User: A lone histidine sits among the helix, strand and loop residues of a site on phosphoheptose isomerase, and I have a minibinder modelled against it.

Target: MKQKIANTIRESIAVKEAICQDEQLLNTIQQVAETITHSLQTDNKILFCGNGGSAADAQHLAAEFSGRFYKDRTPLYAEALHCNTSYMTAVGNDYGYDQVYARILQGIGKPGDVLVAISTSGNSVNILEAIKTAKEKGMIVVSMTGSTGGKMKEGSDFLINIPSTDTPRIQEAHITVGHIICEIVENNLFG

Starting binder: GEVYRMTKAERRDLALAMRFLRRAANGNEDALRPALALFRVLRVQYEEWASGKSPRRRRARRR

What does P34R, in the binder's second helix, do?

Model: It is predicted to weaken binding. All structures here are computed, and each outcome is a model's judgement of a variant's interface, not a measurement. Binder Pro34 rests on target Phe158, but the arginine variant cannot be placed reliably, so its contacts are unknown. The starting binder remains the template, the best design so far.

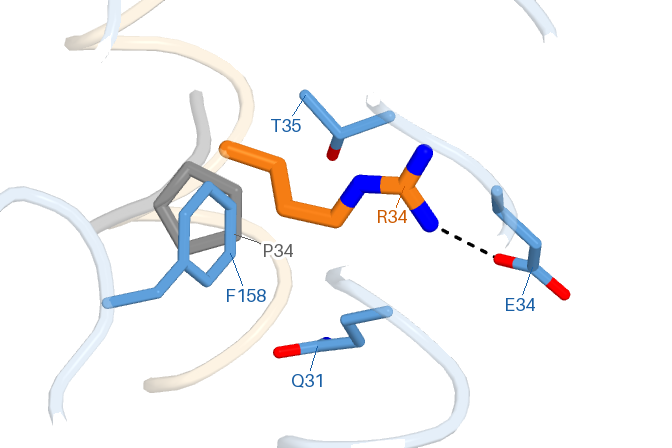
P34R near target Gln31, Glu34, Thr35 and Phe158, with the old side chain gray, the new one orange and target residues blue. These views use one predicted model apiece and draw its polar contacts as dashes; the text goes by what most predictions agree on, which may be fewer bonds.

User: What about F20I in the first helix with L38D in the second?

Model: Predicted affinity is lower. Binder Phe20 lies against target Glu34, and binder Leu38 grazes target Ile140. The variant has no trustworthy pose, and neither mutation can be blamed alone.

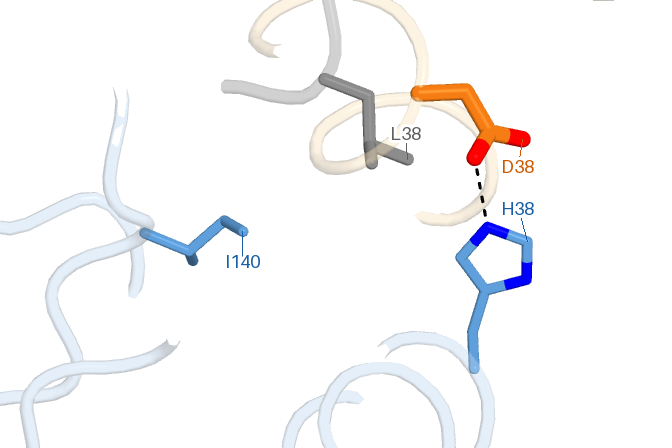
L38D with target His38 and Ile140.

User: And R12S, in the first helix?

Model: That is expected to help, and it enters the template. Binder Arg12 leans on target Thr42, whereas serine only brushes that residue and target His38. These contacts don't explain the gain.

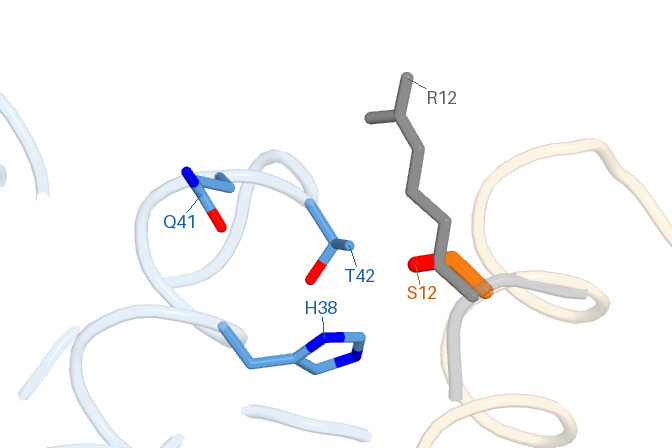
R12S with target His38, Gln41 and Thr42.

User: How does R23M fare, further along that helix?

Model: It gives a poorer predicted binder. Binder Arg23 forms a salt bridge with target Glu34, while uncharged methionine finds no lasting contact. New contacts elsewhere with target Gln31 apparently don't compensate.

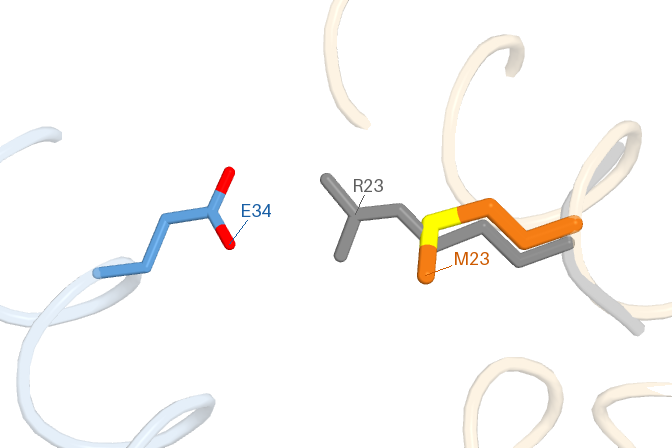
R23M beside target Glu34.

User: What about D13T, also in the first helix?

Model: Predicted affinity is much higher, and the template takes this mutation too. Binder Asp13 hydrogen-bonds to target His38. Threonine does so as well, but adds a backbone hydrogen bond and packing against the histidine, which its methyl group may assist. Binder Ser12 now also bonds to that histidine, and binder Ala9 settles on target Thr42.

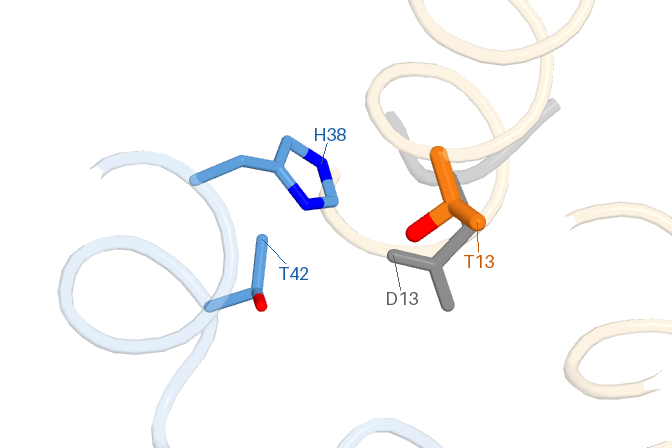
D13T with target His38 and Thr42.

User: And N28D, in the loop between the helices?

Model: It is expected to hurt. Binder Asn28 only skims target Asn27 and Gln31, while aspartate gains a hydrogen bond to that asparagine. The added charge may be unwelcome, but the contacts leave the loss unexplained.

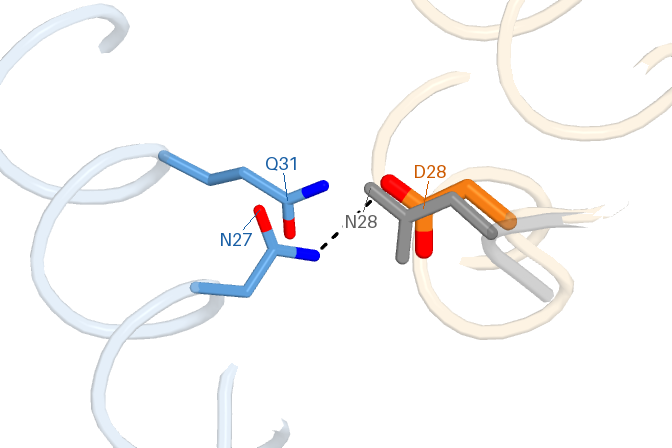
N28D with target Asn27 and Gln31.

User: What does V41H do in the second helix?

Model: It is predicted to weaken binding greatly. Binder Val41 nestles against target Pro111, Gly112 and Ile140. Histidine hydrogen-bonds to the glycine's backbone but leaves the isoleucine, and binder Glu48 loses target Pro111. This largely nonpolar patch probably prefers a compact hydrophobic side chain.

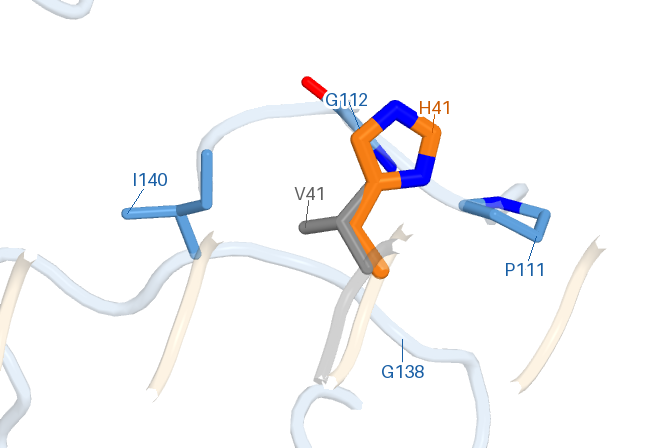
V41H with target Pro111, Gly112, Gly138 and Ile140.

User: Suppose that helix carries both A37R and R40Q?

Model: The variant is a poorer predicted binder. Binder Arg40 forms a salt bridge with target Asp157 and bonds to the backbone of target Met139; glutamine holds neither. Binder Arg37 takes over the bridge where alanine simply packed, but contacts with target Pro111 and Gly138 are lost further along. Either mutation could be responsible.

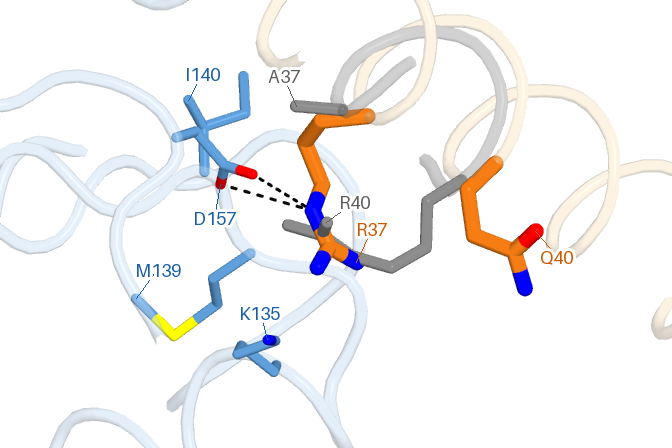
A37R and R40Q with target Lys135, Met139, Ile140 and Asp157.

User: How about R23S in the first helix?

Model: Predicted affinity drops. Serine cannot replace the salt bridge from binder Arg23 to target Glu34. Binder Arg19 picks up that glutamate, seemingly an inadequate substitute, and binder Arg33 loses its bond to the backbone of target Lys153.

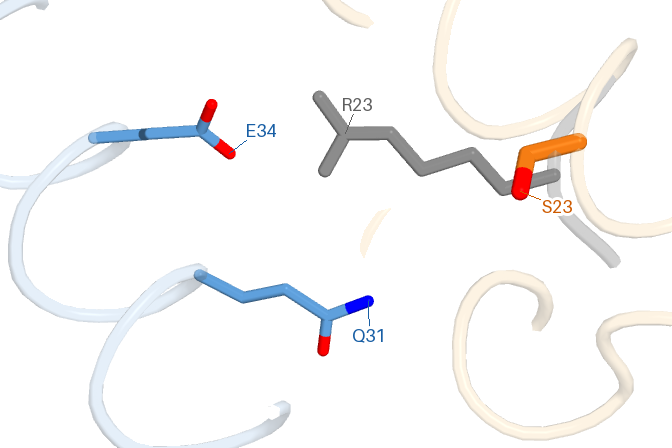
R23S with target Gln31 and Glu34.

User: What does P34R do on the current template?

Model: It is expected to hurt badly. Like the proline, arginine touches target Phe158, and it also reaches target Gln31, Glu34 and Thr35. Yet binder Arg23 loses its salt bridge and binder Thr13 its backbone bond to target His38. The long side chain may win contacts by displacing better ones.

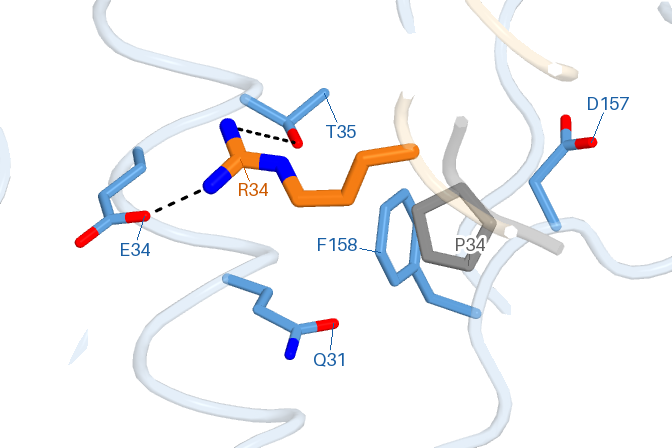
P34R with target Gln31, Glu34, Thr35, Asp157 and Phe158.

User: And D30T with Q45R, both in the second helix?

Model: Together they are predicted to strengthen binding, and both join the template. Binder Thr30 keeps the aspartate's contact with target Gln24 and adds hydrogen bonds to target Gln31, which binder Asn28 now bonds to as well. Binder Arg45 rests on target Pro111, as glutamine did. The new bonds are a plausible cause, though neither mutation is tested alone.

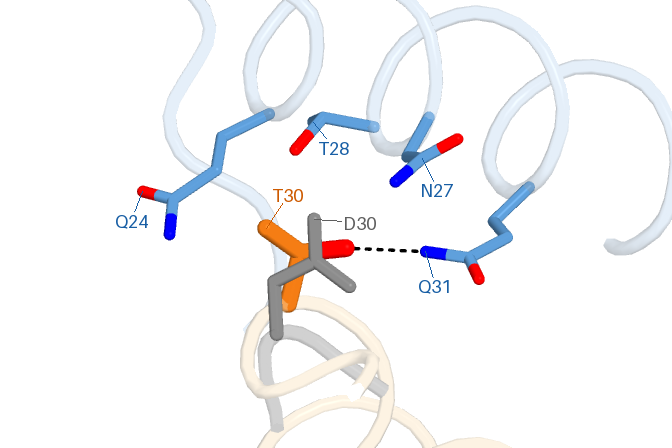
D30T with target Gln24, Asn27, Thr28 and Gln31.

User: What about R23K and R33P, one in each helix?

Model: Predicted affinity is lower. Lysine preserves the bridge to target Glu34. Proline still touches target Asp157 but cannot make binder Arg33's hydrogen bonds to the backbone of target Lys153, Glu154 and Ser156. Bonds to target Gln31 also go. These losses may explain the result, without clearing the lysine.

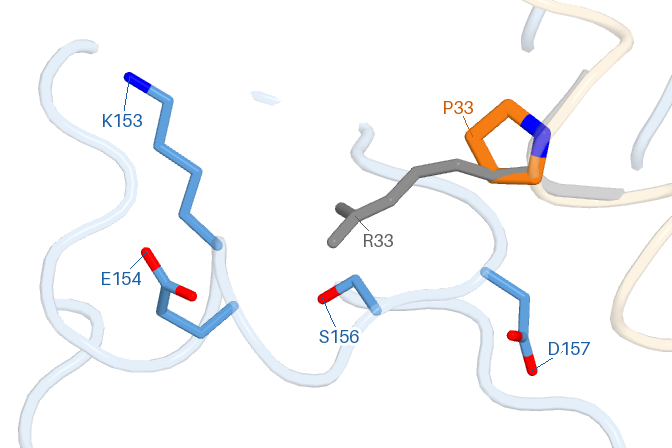
R33P with target Lys153, Glu154, Ser156 and Asp157.

User: And F20Y with P34V?

Model: That makes a far poorer predicted binder. Tyrosine trades binder Phe20's packing on target Gln31 and Glu34 for a hydrogen bond to the glutamate. Valine keeps target Phe158 but exchanges target Asp157 for Gln31. Binder Ser12 and Thr13 lose contacts with target His38, suggesting that the pair shifts the first helix.

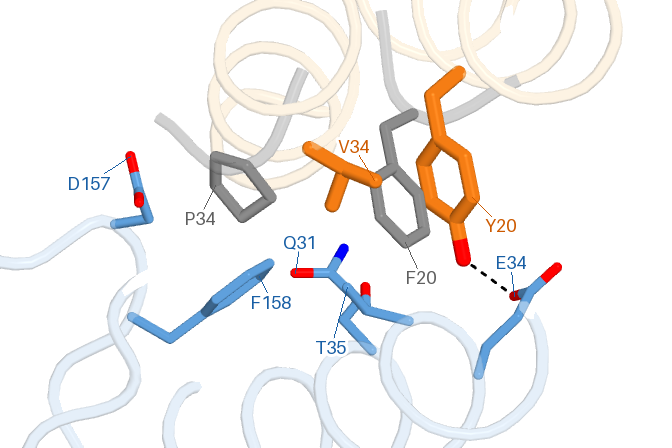
F20Y and P34V with target Gln31, Glu34, Thr35, Asp157 and Phe158.

User: What if each helix gets a leucine, with R23L and R40L?

Model: Binding is predicted to weaken sharply. The arginines' bridges to target Glu34 and Asp157 vanish, and the leucines merely graze target Gln31 and Lys135. Losing both charges is a likely cause, even though binder Arg19 steps in at the glutamate.

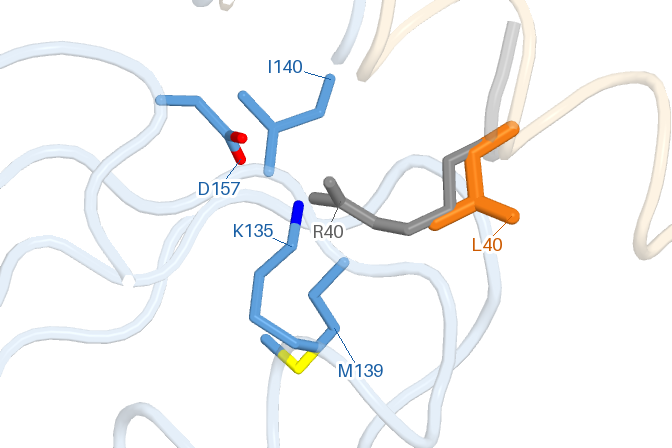
R40L with target Lys135, Met139, Ile140 and Asp157.

User: How does A37R fare alone?

Model: Predicted affinity is much lower. Binder Ala37 fits against target Asp157. Arginine adds a salt bridge there and touches target Ile140, but brings positive charge near target Lys135, as binder Arg33 now does too. Binder Arg40 leaves that lysine, and binder Thr30 loses its backbone bond to target Gln31. Crowding and repulsion may outweigh the bridge.

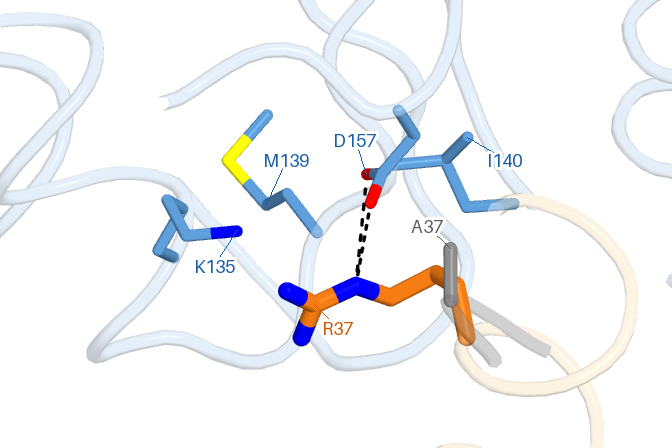
A37R with target Lys135, Met139, Ile140 and Asp157.

User: And E48P, late in the second helix?

Model: The mutation is expected to hurt. Binder Glu48 lies against target Pro111, while proline makes no stable contact and may distort the helix.

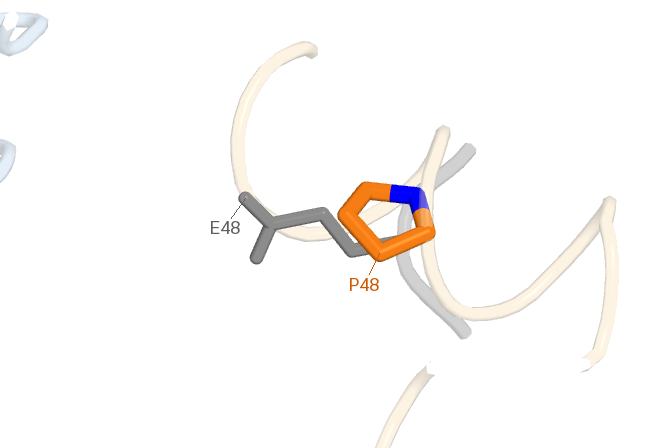
E48P, with the old binder laid onto the new pose and no target residue close enough to draw.

User: Which design comes out best overall?

Model: The template carrying R12S, D13T, D30T and Q45R is a far better predicted binder than the start, and its interface is modelled with confidence.

Its sequence: GEVYRMTKAERSTLALAMRFLRRAANGNETALRPALALFRVLRVRYEEWASGKSPRRRRARRR

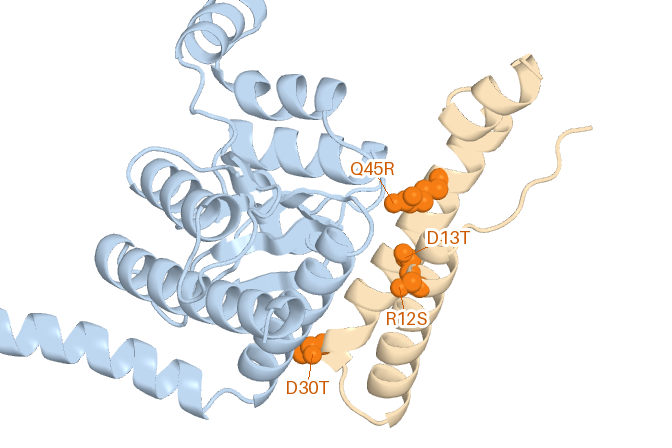
The final complex, with the target pale blue, the binder pale orange and side chains that differ from the start as orange spheres.

User: So what does this target want from a binder?

Model: The predictions favor small hydroxyl side chains at binder positions 12 and 13, around target His38. They also favor binder Thr30 beside target Gln31, though only tested together with binder Arg45. Arginines suit binder positions 23 and 40, facing target Glu34 and Asp157, and position 33, reaching the target's backbone; the evidence for 33 and 40 comes from paired mutations.

For packing, they favor keeping binder Phe20 and the compact Pro34, Ala37 and Val41. They disfavor bulky polar replacements at those three compact positions, an acid at binder position 28 and proline at 48. An extra hydrogen bond or salt bridge appears to be a poor trade when it disturbs the contacts already there.